Shaping a minibinder against a bacterial DUF1542 domain

An arginine stands on the helical surface of our target, a bacterial DUF1542 domain-containing protein, with leucines and an isoleucine close by. Its side chain offers both a hydrocarbon stem and a positive tip. Facing it is a helical minibinder of 84 residues. Nothing here is measured: the structures are computed, and every effect on binding is a judgement drawn from the predicted interface.

Target sequence: DVDKQVQALIDEIDRNPNLTDKEKQALKDRINQILQQGHNGINNAMTKEEIEHAKAQLAQALQDIKDLVKAKENAKQDVDKQVQALIDEIDRNPNLTDKEKQALKDRINQILQQGHNGINNAMTKEEIEQAKAQLAQALQDIKDLVKAKENAKNAIKALA

Starting binder: SEAIRIARKATEMEYNFLMDWAKDLREEAKALDEDSDDDDDDEEDFLESKALLKKADALEAEADEEYEEGMKAIKKLKAKEDSD

Predicted structure:
């Protein structure tokens, strides 16, 4: 019964196109640990109530994995949107040369890759939020750089 | 002197932007080198690592060039303020 719940989740993970192979293996390894812990809880139980408690704990741990996968998907979509918004803002900025725009966009795309890697490697919702926060800070640093460039260009122009 | 402060800040931020980018590429290259024990992926990882290091070298060279251009702009600002 619990073995069927575990296998169903493993199958769901294997067919999820939004997870990398490395991610899938890490999640499956954790799921197998959850199964082992569930079997140990059931085997150590002395009452029917203790058995049902161990089964409920296993079911909750599996649901936490499902919630984690959904959180990763949502986080990747969120960071993609943030990055695209900044790229669009940079593209329409009249104070940047084409060379500056391209360098900024290249760096922003690398920041996005780092953010995806952080989300992919996350095993808790807290780690997902840390990866999102690190990306958000890196994007803010780009915004600050753009503002500093604009201020410098304006200051030099004003002295001309 | 406010214009000089603003120009210096932008120059330093551009330098750090390029140097931070290069640092990240070097760390990525190092991670690829540490994972290159697999036979099937060794050549592809090695070529990718070399490309990352080459890009990092280029970014560091550009950082130095941009810093020099910023310092030239600051020198012009100092000369103009001295003449006023």
């Amino acid at each position: 019964d619990v073995d069927k719940q575990v296998q169903a989740l493993i199958d769901e993970i294997d067919r999820n196109p939004n997870l990398t192979d490395k991610e899938k293996q890490a999640l499956k390894d954790r799921i197998n640990q959850i199964l082992q812990q569930g079997h140990n809880g059931i085997n150590n139980a002395m009452t029917k109530e203790e058995i049902e408690h161990a089964k409920a704990q296993l079911a909750q741990a599996l649901q936490d994995i499902k919630d984690l996968v959904k959180a990763k998907e949502n986080a990747k979509q969120d960071v993609d949107k943030q990055v695209q918004a900044l790229i669009d803002e940079i593209d329409r900025n009249p104070n940047l040369t084409d060379k500056e725009k391209q360098a900024l966009k290249d760096r922003i795309n690398q920041i996005l890759q780092q953010g995806h890697n952080g989300i992919n490697n996350a095993m808790t919702k807290e780690e997902i939020e840390q990866a999102k926060a690190q990306l958000a800070q890196a994007l803010q640093d780009i915004k600050d750089l753009v503002k500093a460039k604009e201020n410098a260009k304006n200051a030099i122009k004003a002295l001309a | 002197s406010e214009a000089i402060r603003i120009a210096r800040k932008a120059t330093e931020m551009e330098y750090n932007f390029l140097m931070d980018w290069a640092k990240d590429l070097r760390e990525e290259a190092k991670a690829l080198d540490e994972d290159s024990d697999d036979d099937d992926d060794d050549e592809e990882d090695f070529l990718e690592s070399k490309a990352l290091l080459k890009k990092a070298d280029a970014l560091e060279a550009e950082a130095d060039e941009e810093y020099e251009e910023g310092m030239k702009a600051i020198k012009k600002l100092k000369a103009k303020e001295d003449s006023d």

The binder lays its first helix along the site. Its I6, A10 and M13 cover a strip running from the target's A152 to D144, and E14 pairs with the target's K149. Binder F17 rests among target L104, R107, I142 and L145, while binder W21 and D24 also meet R107, the arginine just introduced. The binder's second helix reaches target L159.

Each step mutates the parent sequence, meaning the best design so far, and is compared with it. Mutations carry forward only when a new parent is declared. Throughout, mutated positions belong to the binder, and the residues they touch belong to the target.

Q: What happens with I6->F in the first helix and D41->N in a loop?

A: The design ranks better. Isoleucine touches N151 and A152, and the larger phenyl ring extends to A155. Binder A3 settles against A155 and L159, although binder M13 leaves A148 and binder L77 leaves L159. Position 41 has no lasting contact either way, so the ring covering small alanines is the likelier cause, though it is not tested alone. Both mutations enter the new parent sequence.

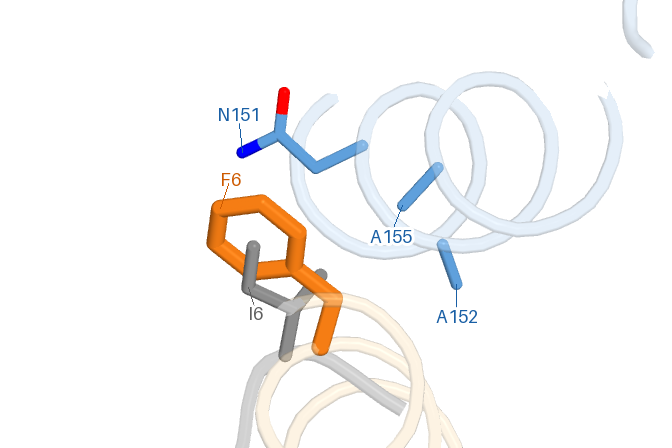
I6->F beside target N151, A152 and A155, with the old side chain gray, the new one orange and the target's residues blue. These views use one predicted model apiece and draw its polar contacts as dashes; the discussion ignores those that don't recur across predictions.

Q: How do A3->K and L25->R, at opposite ends of the contact stretch, fare?

A: Predicted affinity is lower. Lysine keeps alanine's contacts with A155 and L159, and arginine only grazes Q110, as leucine did. The contacts do not explain the loss, though a charge may sit poorly on the nonpolar patch facing position 3.

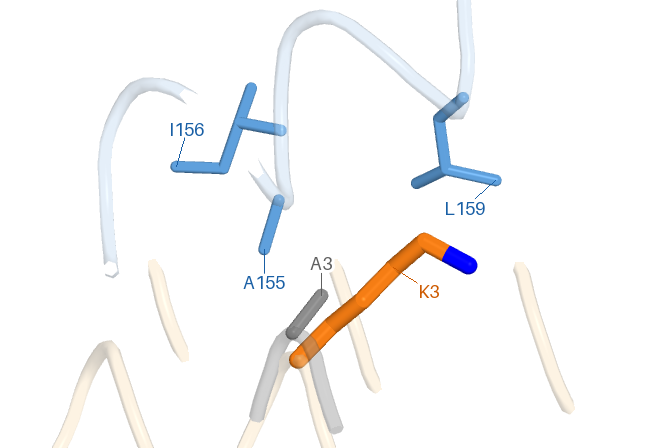
A3->K with target A155, I156 and L159.

Q: Suppose we combine A10->F with W21->D?

A: The modelled interface deteriorates sharply, and the binder can no longer be placed reliably. In the parent, A10 lies against A148, while W21 covers D106 and R107 and hydrogen-bonds to Q110. A ring may not fit at 10, and aspartate would replace a broad surface with a negative charge near D106. Either could be responsible.

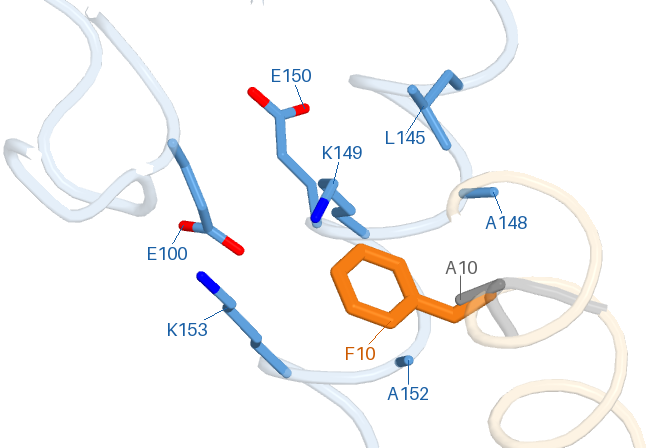
A10->F, with the variant laid onto the parent's pose, near target L145, A148, K149 and A152.

Q: What about F6->L, A10->D and D20->Y, all in the first helix?

A: This combination is predicted to diminish binding greatly. Leucine gives up A155, and tyrosine at 20 only skims R107, like the aspartate before it. Aspartate at 10 touches K149 and A152 as well as A148, but extra contact need not help: enclosing a carboxylate between helices strips it of water, a plausible cost here.

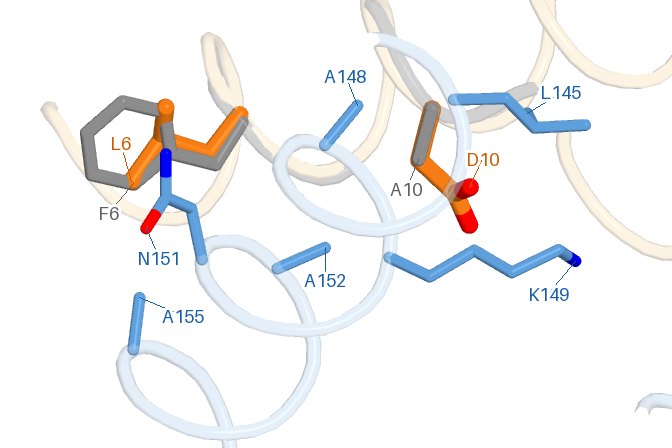
A10->D and F6->L with target L145, A148, K149, N151, A152 and A155.

Q: And if two acidic residues change, through E14->R and D24->N?

A: The variant ranks far worse. Both salt bridges go. Arginine at 14 loses K149 and just brushes L145, while asparagine at 24 trades its charge pairing with R107 for hydrogen bonds to R107, Q110 and Q114. Those bonds evidently cannot rescue the design, and a positive charge near K149 may be repelled.

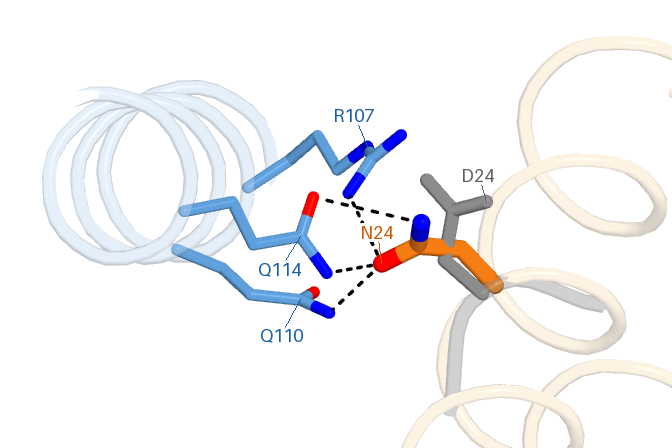
D24->N among target R107, Q110 and Q114.

Q: Where do E14->V and F17->L take us?

A: To a much lower predicted affinity, with no dependable binding arrangement to inspect. Valine cannot offer K149 a polar partner, and leucine lacks the flat ring that spans L104, R107, I142 and L145 in the parent. These neighbouring changes may compound each other.

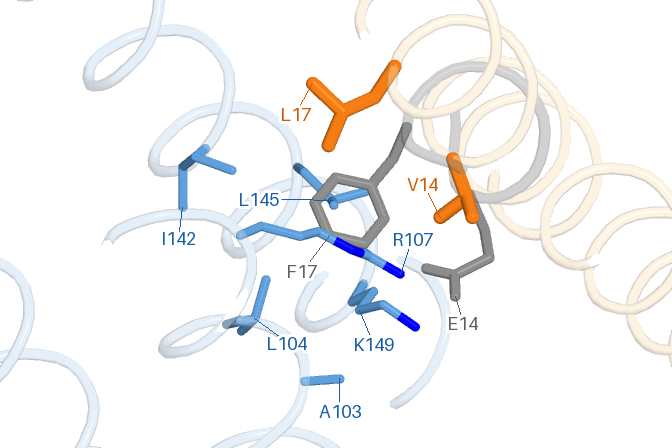
F17->L and E14->V near target L104, R107, I142, L145 and K149.

Q: What is the effect of F6->N, K9->L and E14->N?

A: The design ranks about level with the parent, which stays. Asparagine at 6 loses A155 but keeps N151 and A152, adding a hydrogen bond to the N151 backbone. Leucine at 9 grazes A148, where lysine had no steady partner. Asparagine at 14 holds K149 by a hydrogen bond in place of the salt bridge, and binder E62 pairs with K99. Gains and losses may cancel, but neither the ring at 6 nor the charge at 14 appears indispensable.

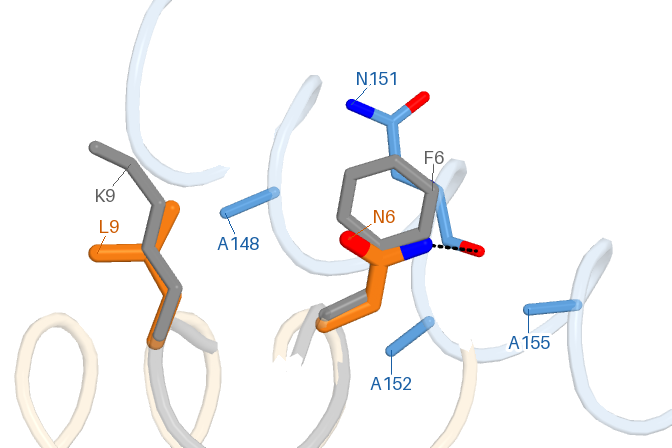
F6->N and K9->L with target A148, N151, A152 and A155.

Q: How does the helix respond to A10->P and F17->Y?

A: Predicted binding falls steeply. Proline touches K149 and A152 in addition to A148, but it lacks the backbone hydrogen that a helix needs and may distort this one. Tyrosine retains only R107, losing L104, I142 and L145. Whether its hydroxyl or the proline displaces the ring is unresolved.

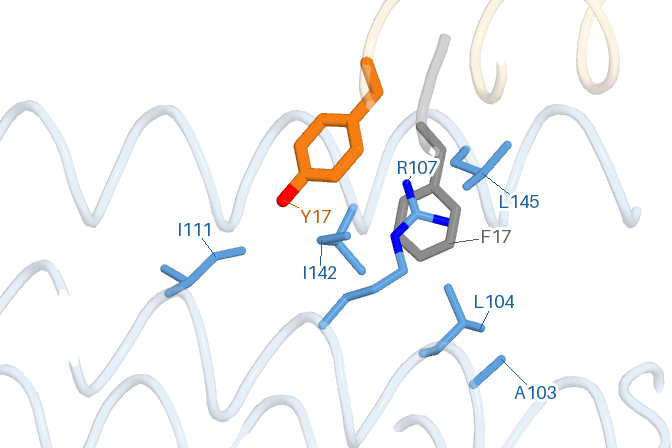
F17->Y with target A103, L104, R107, I111, I142 and L145.

Q: What comes of F17->S together with D20->W?

A: The modelled interface deteriorates. Little serine hardly reaches L145 and abandons the rest of the phenylalanine's pocket. Tryptophan at 20 stays at the fringe of R107, as aspartate did, so a ring one helical turn away apparently cannot substitute.

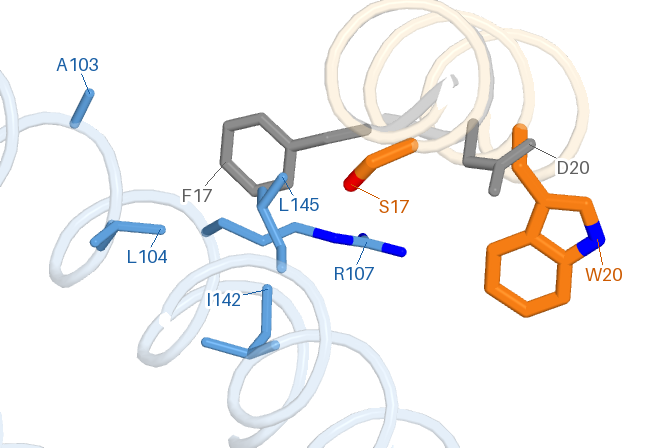
F17->S and D20->W near target A103, L104, R107, I142 and L145.

Q: Now take F6->R, F17->H and D24->V. What do you expect?

A: This design ranks much worse. Arginine at 6 keeps the ring's partners. Histidine, smaller and more polar than phenylalanine, holds only L145, and valine at 24 loses the R107 salt bridge and merely skirts Q114. R107 is thus deprived of both a ring along its stem and a countercharge, which probably matters.

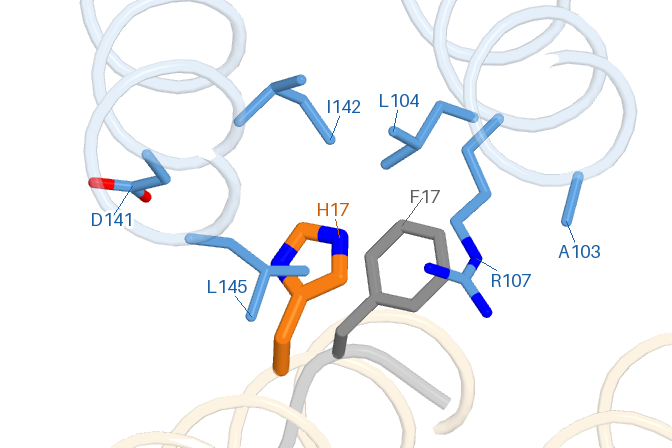
F17->H with target A103, L104, R107, D141, I142 and L145.

Q: What if F17->Y is paired with D24->S?

A: The pair is predicted to diminish binding, though less than step 8. Here tyrosine keeps L104, R107 and L145 and hydrogen-bonds to the A103 backbone, but loses I142. Serine exchanges the R107 salt bridge for hydrogen bonds to Q110 and Q114. As in step 5, new polar bonds seem not to repay what is lost.

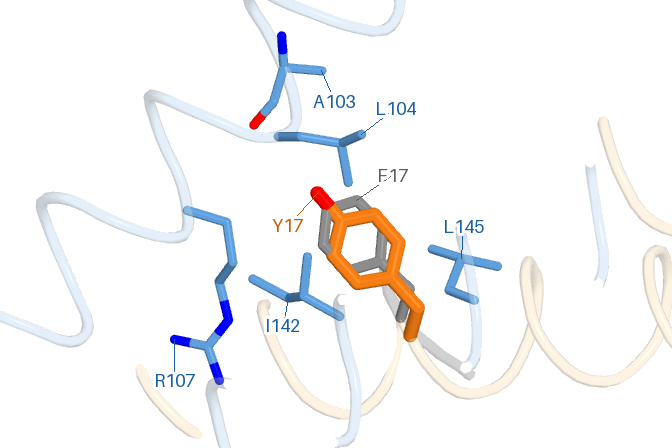
F17->Y with target A103, L104, R107, I142 and L145.

Q: How do A3->D, F6->I and F17->L compare with the parent?

A: Predicted affinity is far lower. Aspartate at 3 loses L159, isoleucine at 6 loses A155, and leucine at 17 keeps I142 and L145 but lets go of L104 and R107. Nonpolar coverage shrinks at every mutated position, suggesting that hydrophobicity at 17 needs the right shape behind it.

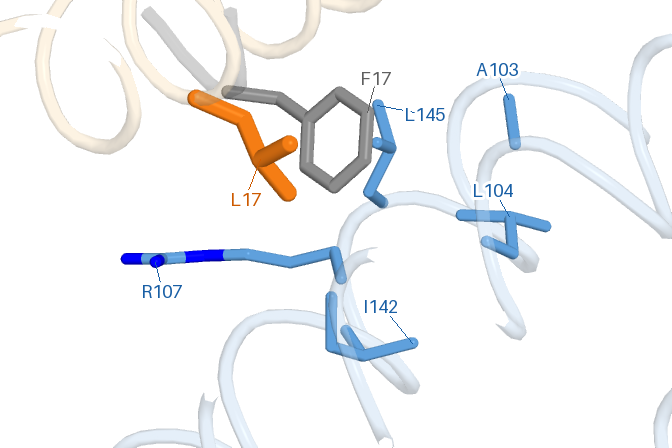
F17->L with target A103, L104, R107, I142 and L145.

Q: What follows from W21->E in the first helix and E62->W in the second?

A: The modelled interface deteriorates badly. Glutamate still lies against R107 but forms no salt bridge, and the contacts with D106 and Q110 vanish. Tryptophan at 62 leans on K99 and A103, where glutamate only skimmed K99. The indole's broad face seems more useful at 21, although the two effects cannot be separated.

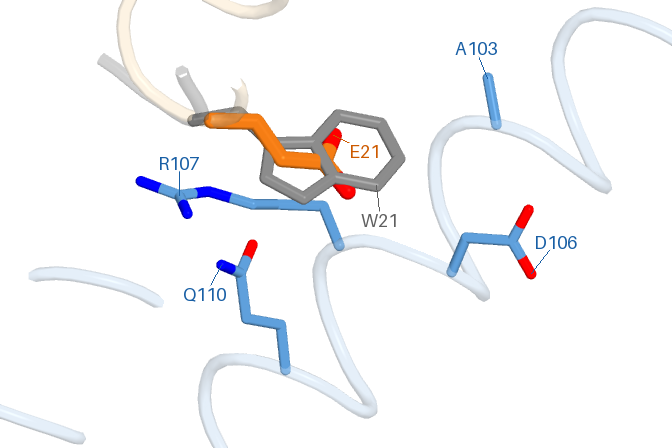
W21->E with target A103, D106, R107 and Q110.

Q: Consider F17->W with D20->L. How does that turn out?

A: It ranks far worse. Tryptophan keeps all of phenylalanine's partners, and leucine at 20 loses only a faint touch on R107, so the contacts leave this result unexplained. The larger ring may strain the fit, or D20 may contribute a longer-range attraction to the arginine.

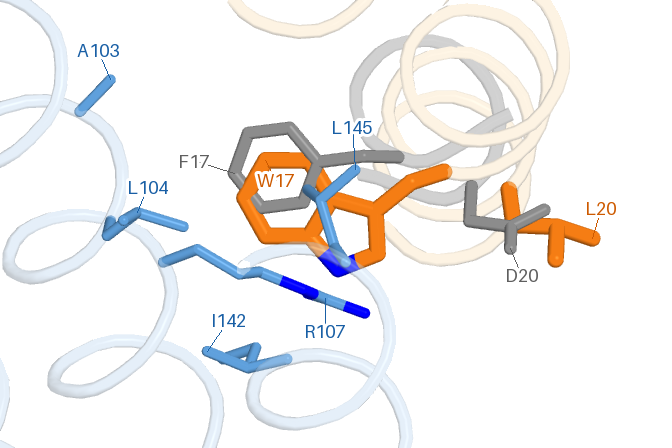
F17->W and D20->L near target A103, L104, R107, I142 and L145.

Q: What do A7->V and L25->F do?

A: Predicted affinity is essentially unchanged, and the parent stays. Valine reaches I156, whereas alanine only brushed A152. Phenylalanine rests more fully on Q110 than leucine did, and binder W21 picks up A103. These positions probably lie at the rim, where added bulk fits but earns little.

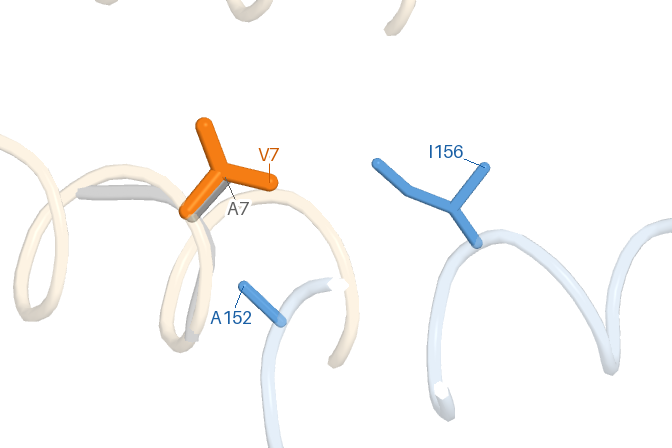
A7->V with target A152 and I156.

Q: How about A3->E, E14->K and F17->L?

A: They are predicted to diminish binding severely, and no trustworthy placement emerges. Judging from the parent, glutamate would face nonpolar A155 and L159, lysine would meet the like charge of K149, and leucine would replace the ring in the pocket. Each is a plausible liability.

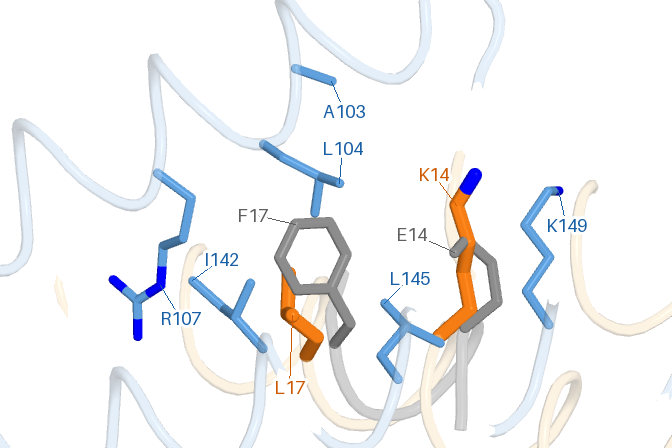
F17->L and E14->K near target L104, R107, I142, L145 and K149.

Q: What changes with A7->I and L25->S?

A: The ranking holds roughly steady, so the parent is kept. Isoleucine reaches I156, as valine did, and serine grazes Q110 just as leucine does. Binder L77 regains L159 while binder A3 loses A155. With both phenylalanine and serine tolerated, size seems to matter little at 25.

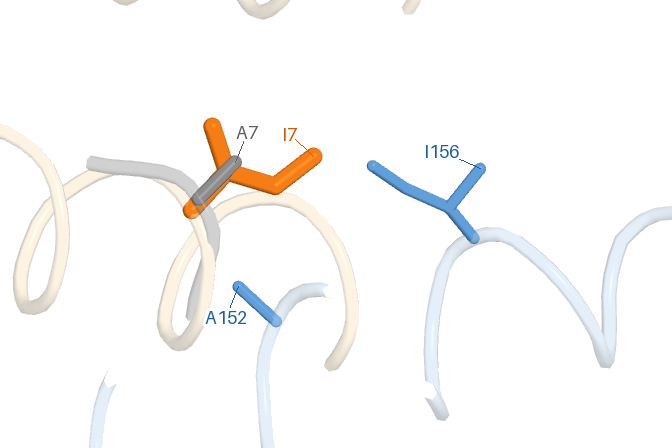
A7->I with target A152 and I156.

Q: What happens with E14->N and S36->A in the first helix and E81->I in the second?

A: Together they are predicted to boost binding, and all three enter a new parent sequence. Asparagine again swaps the K149 salt bridge for a hydrogen bond, and position 36 stays clear of the target. Isoleucine at 81 lies against L159, where glutamate had no lasting contact. Binder L77 joins it there, binder M13 regains A148, and binder E62 pairs with K99. Covering L159 is an appealing explanation, but no variant isolates it.

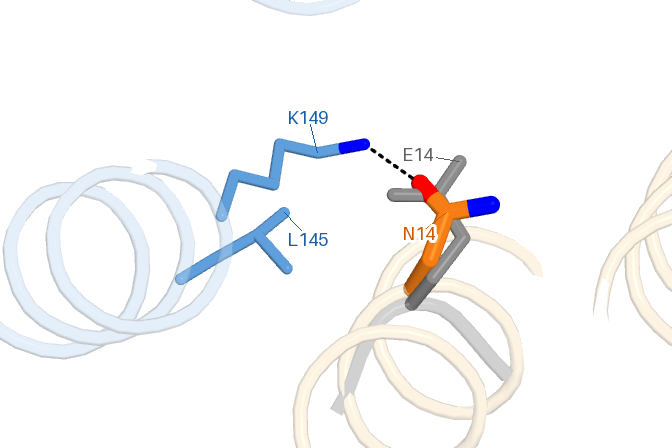
E14->N with target L145 and K149.

This design is the best overall and ranks better than the start, with a confidently predicted interface. It carries I6->F, E14->N, S36->A, D41->N and E81->I.

Final binder: SEAIRFARKATEMNYNFLMDWAKDLREEAKALDEDADDDDNDEEDFLESKALLKKADALEAEADEEYEEGMKAIKKLKAKIDSD

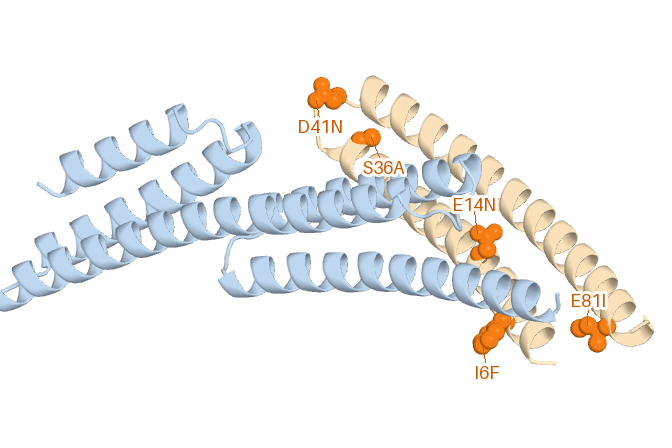
The whole final complex, with the target pale blue, the binder pale orange and the side chains that differ from the start as orange spheres.

So what does this target want? Since the mutations always come in groups, the answer rests on patterns. The predictions favor phenylalanine at binder position 17, in the pocket of target L104, R107, I142 and L145: every design with a smaller, larger or more polar replacement ranks worse. They also favor surrounding target R107 with the binder's W21 and negatively charged D24.

Further along the binder, they favor a small alanine at 10 against target A148, with M13 beside it, and asparagine or glutamate at 14 to engage target K149. Binder F6 suits the surface of target N151, A152 and A155, though asparagine there appears workable. Nonpolar binder A3, L77 and I81 gather on target L159, while binder E62 and E66 pair with target K99. Binder positions 7 and 25 allow some latitude.

The predictions argue against a charge at binder position 3, bulk, charge or proline at 10, a positive or nonpolar side chain at 14, an acid in place of W21, and giving up the salt bridge at 24.